# Side-chain substitutions in a minibinder against RecX

The target is the regulatory protein RecX from Pasteurellaceae.

Target sequence: MSSLAFNYIVNLLSRREYSEFELRNKMQEKNFSEEEIDDALSRCQAKNWQSDRRFSENYLNSRVQKGYGVGRIRQELRQLKGVSSDIIDEVLMESEIDWYEMAENLLRKKFPNYNEQQTPKMKQKIWQYMLSHGFRSDEFADLIGQNQSEWD

Starting binder sequence: SSEGVSEEEIKEAIKDLREAMSDDLSDEERKKLIEKIGKKYAKNPLLREIGKKLFGEDFEKAMKELIIFDFEDDKEIGKEWLEAIIRELKKYL

Folding the sequences together gives this model.
């Protein structure tokens, strides 16, 4: 009984990191009982084969490299991955990520002329894009049009 | 929460969302279907509540942003958001 559930989780974890929530969902889809799921997860966690903290650290680094800001990554970890707010806060606090640098990297990649003169409509488009990617306005707003000196 | 939303409406929403996750769809077909789902359920009180919970946004707006950002950049994350909506809906069956 519990060995089938345990073997299933071990097979999943051999391929990549998973959050506990992700594993619970997969095991429920396979119709394992809550008792079987709890036992299998507890065994994997006791061996440190599953860790929401390690999962979150890896997820954070992966999403940052894809150009997402703290707001979006926090939302994904909480709502998609079921990671507790306490773990998310600790991982973010310890990460040493320069969110200002990450915001500039995304601007440079997606709007190569971001620091030149922009129409109000284009500024709004850039603002909405950056906010939707999870960046705070103070991380990017001063960069938009920064080279449009006194001639404007 | 589930105010006046029947089990049949919930099952229909789940079916629509699963159809949008199909690997048989082209990118354009998927985007069109997700936009249609956003419009179809824009006034549904349960989907509105789920939209606010998961996305912090109105459901129709959340579906449009899912198309533009998540499915454009990372189809797997986009599909995970659809599955999250399905999981929330299943709590009411």
């Amino acid at each position: 009984m519990s060995s089938l559930a345990f073997n299933y989780i071990v097979n999943l974890l051999s391929r990549r990191e998973y959050s506990e929530f992700e594993l619970r969902n997969k095991m429920q889809e396979k119709n394992f009982s809550e008792e079987e799921i709890d036992d299998a997860l507890s065994r994997c966690q006791a061996k440190n084969w599953q860790s929401d903290r390690r999962f979150s650290e890896n997820y954070l680094n992966s999403r940052v490299q894809k150009g997402y800001g703290v707001g979006r990554i926090r939302q994904e970890l909480r709502q998609l991955k079921g990671v507790s707010s306490d773990i998310i806060d600790e991982v973010l606090m310890e990460s040493e990520i320069d969110w200002y640098e990450m915001a500039e990297n995304l601007l440079r990649k997606k709007f190569p002329n971001y620091n030149e003169q922009q129409t109000p409509k284009m500024k709004q488009k850039i603002w909405q894009y950056m906010l939707s990617h999870g960046f705070r306005s103070d991380e990017f707003a001063d960069l938009i049009g920064q080279n449009q000196s006194e001639w404007d | 929460s589930s105010e006046g939303v029947s089990e049949e409406e919930i099952k229909e929403a789940i079916k629509d969302l699963r159809e949008a996750m199909s690997d048989d769809l082209s990118d354009e077909e998927r985007k069109k279907l997700i936009e249609k789902i956003g419009k179809k359920y824009a006034k549904n009180p349960l989907l509105r509540e789920i939209g606010k919970k998961l996305f912090g946004e109105d459901f129709e707006k959340a579906m449009k942003e899912l198309i533009i950002f998540d499915f454009e950049d990372d189809k797997e994350i986009g599909k995970e958001w659809l599955e999250a909506i399905i999981r929330e809906l299943k709590k009411y069956l």

All structures and outcomes described here are computed predictions, untested by experiment.

## Helix 5 and the target's Phe21 and Leu80

The first step puts serine in place of Ala84 in the binder's helix 5. Put simply, the swap is predicted to make the binder stick less tightly. Like alanine, serine only grazes the target's Leu80, so its hydroxyl gains nothing. Elsewhere, the binder's Leu54, Phe69 and Arg87 lose contact with the target's Gln79, His133 and Phe21, respectively.

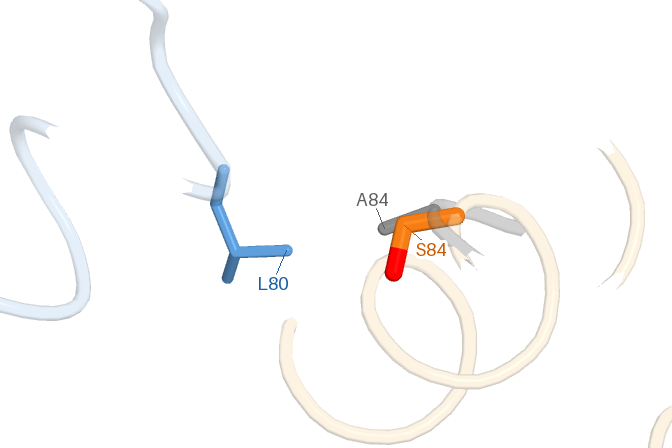
Serine in place of Ala84 beside the target's Leu80, with the old side chain gray, the new one orange and target residues blue. Throughout, dashed lines are the polar contacts of just the one model drawn; some don't hold up in repeat predictions, and the text doesn't count them.

With glutamine in place of Ala84, predicted affinity is on par with the parent sequence. The longer side chain reaches the target's Phe21 while the binder's Arg87 loses it, and the exchange may cancel out. Alanine stays.

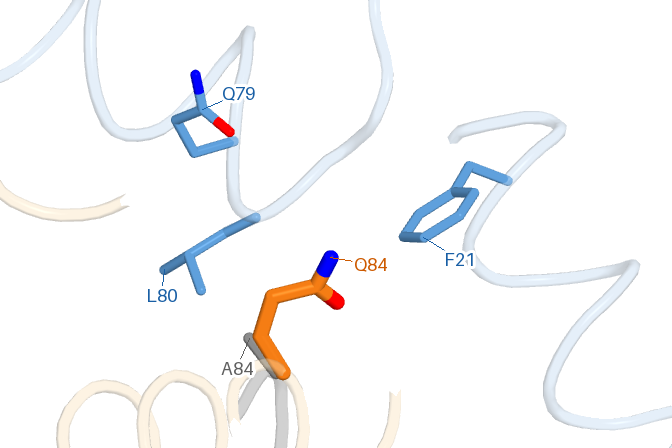
Glutamine in place of Ala84, with the target's Phe21, Gln79 and Leu80.

Alanine in place of Glu80, together with histidine in place of Arg87, loosens the modelled grip greatly. In the parent sequence, Glu80 lies against the target's Leu80 and forms a salt bridge with its Lys81, despite the nearby negative Glu22. Arg87 rests on the target's Phe21 and Asn25. The variant cannot be placed reliably, so its contacts are unknown.

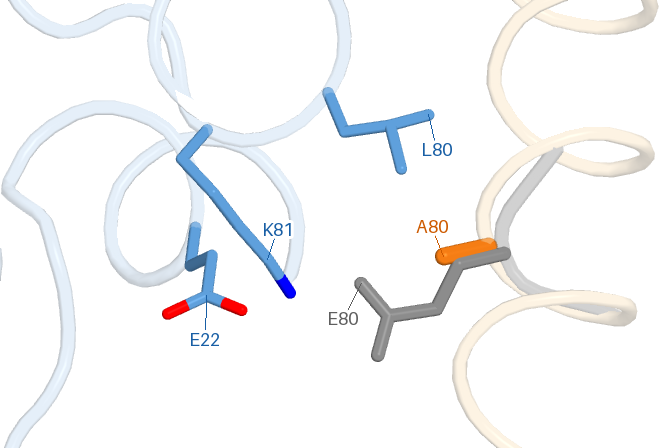
Alanine in place of Glu80, with the target's Glu22, Leu80 and Lys81.

## Helices 3 and 4 around the target's Arg72 and Gln75

Alanine in place of Leu54 and glutamate in place of Asp70 are predicted to make the binder stick far less tightly. Leu54, in helix 3, touches the target's Gln79 and makes a backbone hydrogen bond to its Gln75. Asp70, in helix 4, pairs with the target's Arg72. No dependable binding arrangement emerges, and neither swap can be singled out.

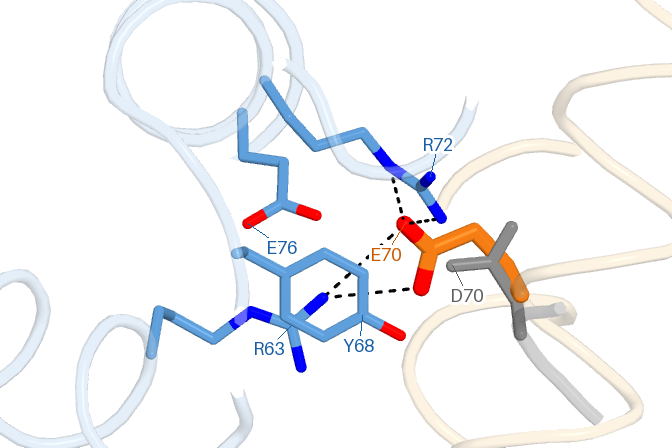
Glutamate in place of Asp70, with the target's Arg63, Tyr68, Arg72 and Glu76.

With lysine in place of Glu57 and methionine in place of Phe69, computed affinity improves over the parent sequence. Loop position 57 makes no lasting contact in either form. Flexible methionine keeps the ring's contacts with the target's Ser132 and His133, trading Tyr129 for Tyr68 and Arg72, while the binder's Phe55 loses its backbone hydrogen bond to Gln75. Fit or overall charge could be responsible, and both swaps are carried forward.

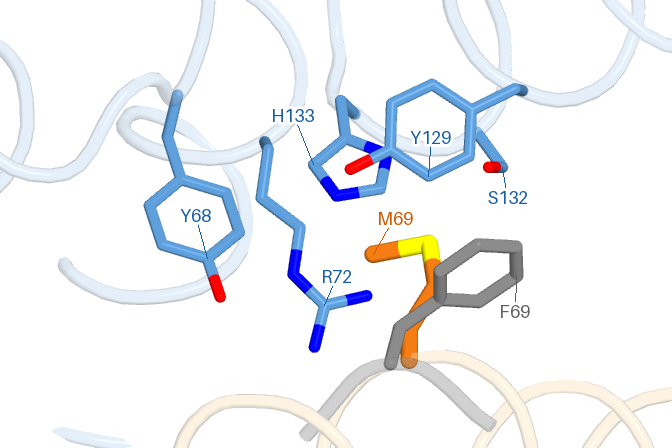
Methionine in place of Phe69, with the target's Tyr68, Arg72, Tyr129, Ser132 and His133.

The predicted grip loosens sharply with proline in place of Leu54. Contact with the target's Gln79 gives way to a backbone hydrogen bond to its Gln75. Lost packing may contribute, and proline, which lacks an amide hydrogen, could also strain helix 3.

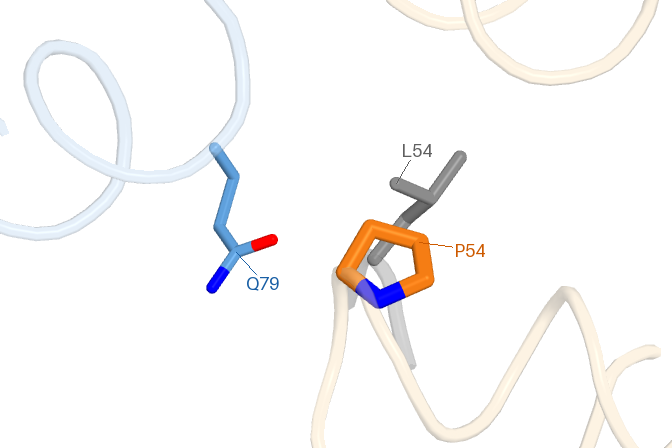
Proline in place of Leu54, with the target's Gln79.

Glutamine in place of Leu66, in helix 4, is expected to make the binder stick more tightly. Leucine has no persistent partner, whereas glutamine lies along the target's Arg72 and hydrogen-bonds to its Gln75. The binder's Asp70 also no longer sits close to the target's negative Glu76. A neutral amide seems well suited to this polar patch, and it joins the parent sequence.

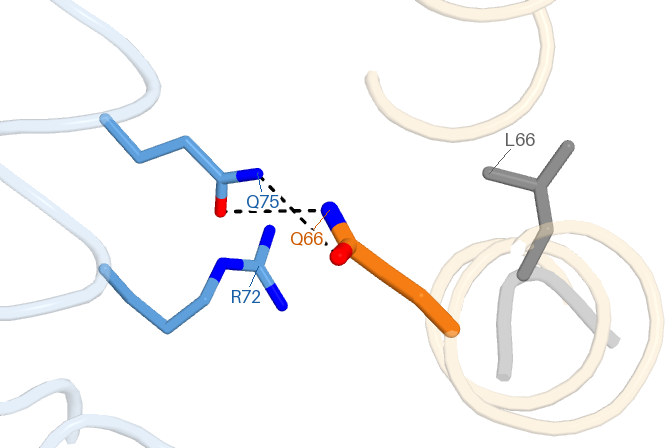
Glutamine in place of Leu66, with the target's Arg72 and Gln75.

With arginine in place of Gln66 and glutamine in place of Met69, modelled affinity falls far below that of the parent sequence. Arginine keeps the contacts at position 66 but brings positive charge beside the target's Arg72. Gln69 hydrogen-bonds to the target's Ser132, giving up methionine's packing against that residue and His133. Either change could be costly.

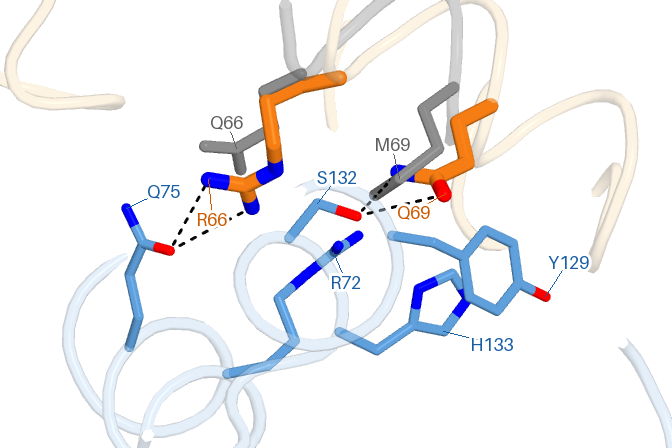
Arginine in place of Gln66 and glutamine in place of Met69, with the target's Arg72, Gln75, Ser132 and His133.

Arginine in place of Phe55, in helix 3, loosens the computed grip. Phenylalanine merely brushes the target's Gln75. Arginine hydrogen-bonds to it, but the binder's Gln66 loses its own bond there, and the new charge approaches the target's Arg72. Repulsion without a net gain in bonding plausibly explains the decline.

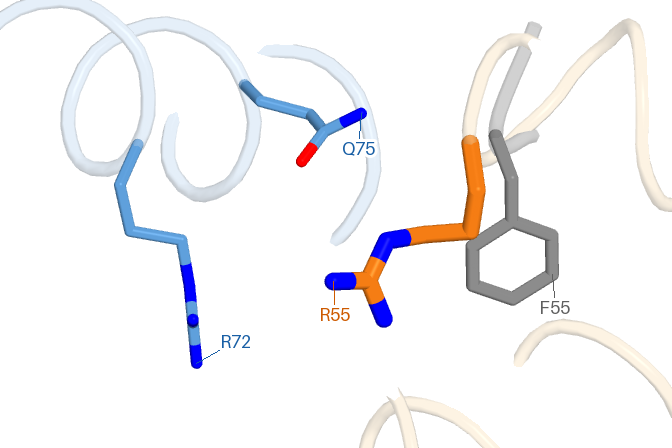
Arginine in place of Phe55, with the target's Arg72 and Gln75.

Phenylalanine in place of Gln66 and histidine in place of Arg87 are predicted to make the binder stick much less tightly. The phenyl ring lies against the target's Arg72 and Gln75 but cannot supply glutamine's hydrogen bond. Histidine, shorter than arginine, loses hold of the target's Phe21 and Asn25. These costs cannot be separated.

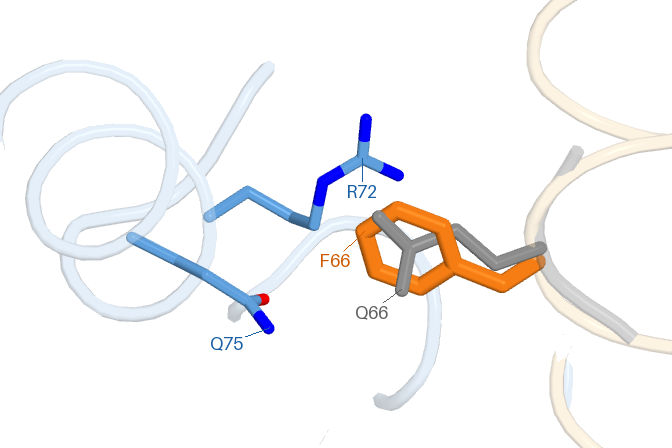
Phenylalanine in place of Gln66, with the target's Arg72 and Gln75.

With glutamate in place of Gln66 and glutamine in place of Glu80, predicted affinity declines steeply. Glu66 gains a salt bridge to the target's Arg72 but loses the bond to its Gln75, and the binder's Asp70 again approaches the target's Glu76. Gln80 still touches the target's Leu80 and avoids repelling Glu22, yet holds Lys81 by only a hydrogen bond. The new salt bridge apparently cannot offset these losses.

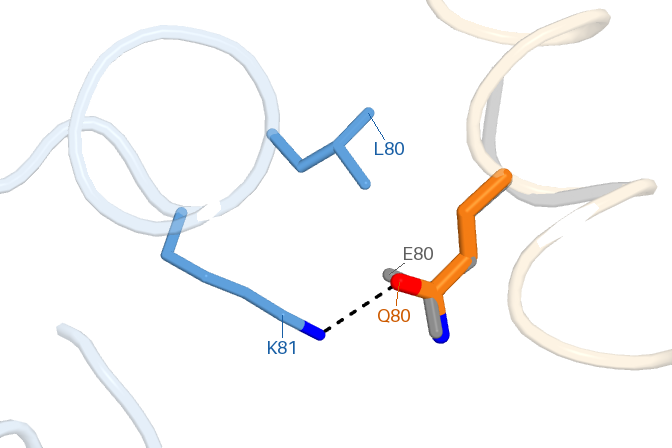
Glutamine in place of Glu80, with the target's Leu80 and Lys81.

## The target's Tyr68, His133 and neighbouring surface

The modelled grip tightens with glutamate in place of Asp73, in helix 4. Both acids hydrogen-bond to the target's Tyr68 and His133, but glutamate also rests against the histidine. Its extra methylene probably adds packing while preserving the polar contacts, and the swap is kept.

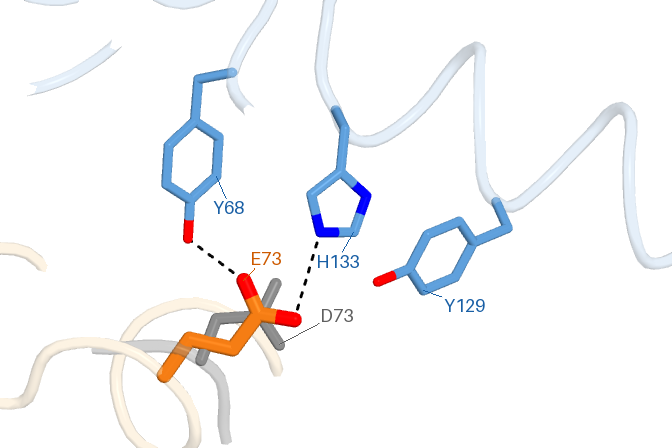
Glutamate in place of Asp73, with the target's Tyr68, Tyr129 and His133.

Methionine in place of Gln66 and leucine in place of Ala84 are expected to make the binder stick less tightly. Methionine retains contact with the target's Arg72 but forfeits the hydrogen bond to its Gln75. Leucine meets the target's Leu80 more fully than alanine does, yet the binder's Leu54 and Arg87 lose the target's Gln79 and Phe21, respectively.

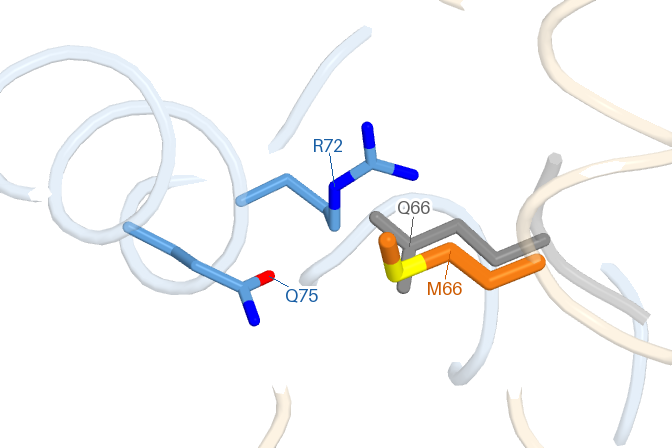
Methionine in place of Gln66, with the target's Arg72 and Gln75.

With tyrosine in place of Gln66 and asparagine in place of Ile77, computed affinity drops far below that of the parent sequence. Tyrosine touches the target's Arg72 without bonding to Gln75. In helix 5, asparagine trades isoleucine's packing against the target's Arg63 and Leu80 for a hydrogen bond to Glu76. The binder's Asp70 nears that same glutamate, and its Glu73 switches from the target's Tyr68 to Tyr129.

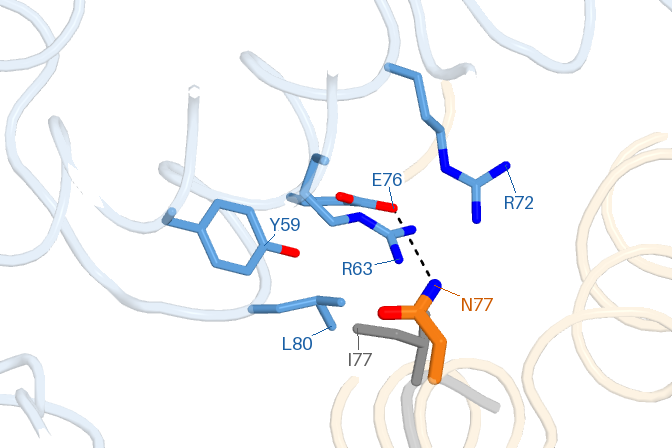
Asparagine in place of Ile77, with the target's Arg63, Glu76 and Leu80.

Glutamine in place of Asp70 loosens the predicted grip. The salt bridge to the target's Arg72 becomes a simple packing contact. The binder's Glu73 takes up the charge pairing, but its Gln66 loses contact with that arginine, suggesting that the acid is better supplied from position 70.

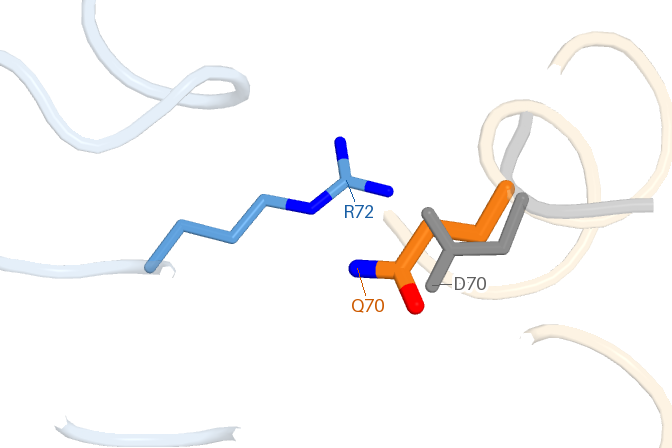
Glutamine in place of Asp70, with the target's Arg72.

With glutamine in place of Ile77, the binder is predicted to stick about as tightly as before. Packing against the target's Arg63 and Leu80 gives way to a hydrogen bond to its Glu76, while the binder's Glu73 adds one to the target's Tyr129. Isoleucine stays. This tolerance hints that the preceding asparagine variant suffers from its tyrosine or its shorter amide, rather than from polarity at position 77 itself.

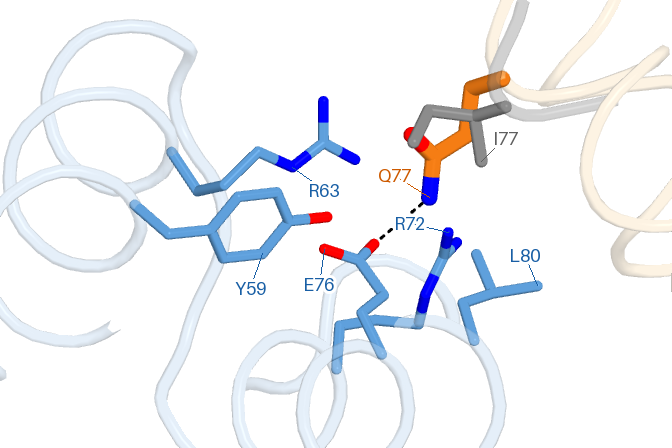
Glutamine in place of Ile77, with the target's Arg63, Glu76 and Leu80.

## What the predictions favor

The best design carries Lys57, Gln66, Met69 and Glu73. Its interface is modelled with confidence, and its predicted binding is far stronger than that of the starting design.

Final binder sequence: SSEGVSEEEIKEAIKDLREAMSDDLSDEERKKLIEKIGKKYAKNPLLREIGKKLFGKDFEKAMKEQIIMDFEEDKEIGKEWLEAIIRELKKYL

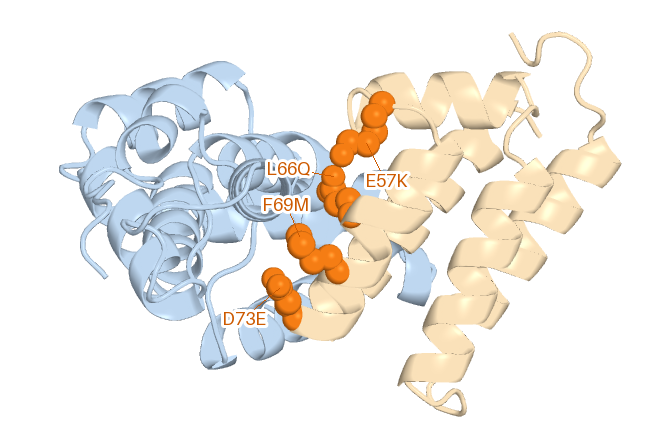
The final complex, with the target pale blue, the binder pale orange and side chains that differ from the start as orange spheres.

The predictions favor a binder that meets the target's Arg72 and Gln75 with a neutral amide at position 66 and aspartate at 70. Glutamate at 73 both bonds to and rests against the target's His133. Methionine at 69 covers the same patch, although its benefit is not separated from that of Lys57.

Around this region, the favored design keeps leucine at 54 against the target's Gln79, glutamate at 80 paired with Lys81, and a long arginine at 87 reaching Phe21 and Asn25; the evidence for the latter pair comes from combined swaps. Position 77 accepts isoleucine or glutamine, and 84 alanine or glutamine. The binder's Asp74, pairing with the target's Arg63 and Lys66, and its Trp81, lying across Gln75, Glu76, Gln79 and Leu80, also carry the interface but are never varied.

The models argue against positive charge near the target's Arg72, proline at binder position 54, serine at 84 and loss of the acid at 70. Every replacement of Gln66 also fares worse, though always alongside a second swap.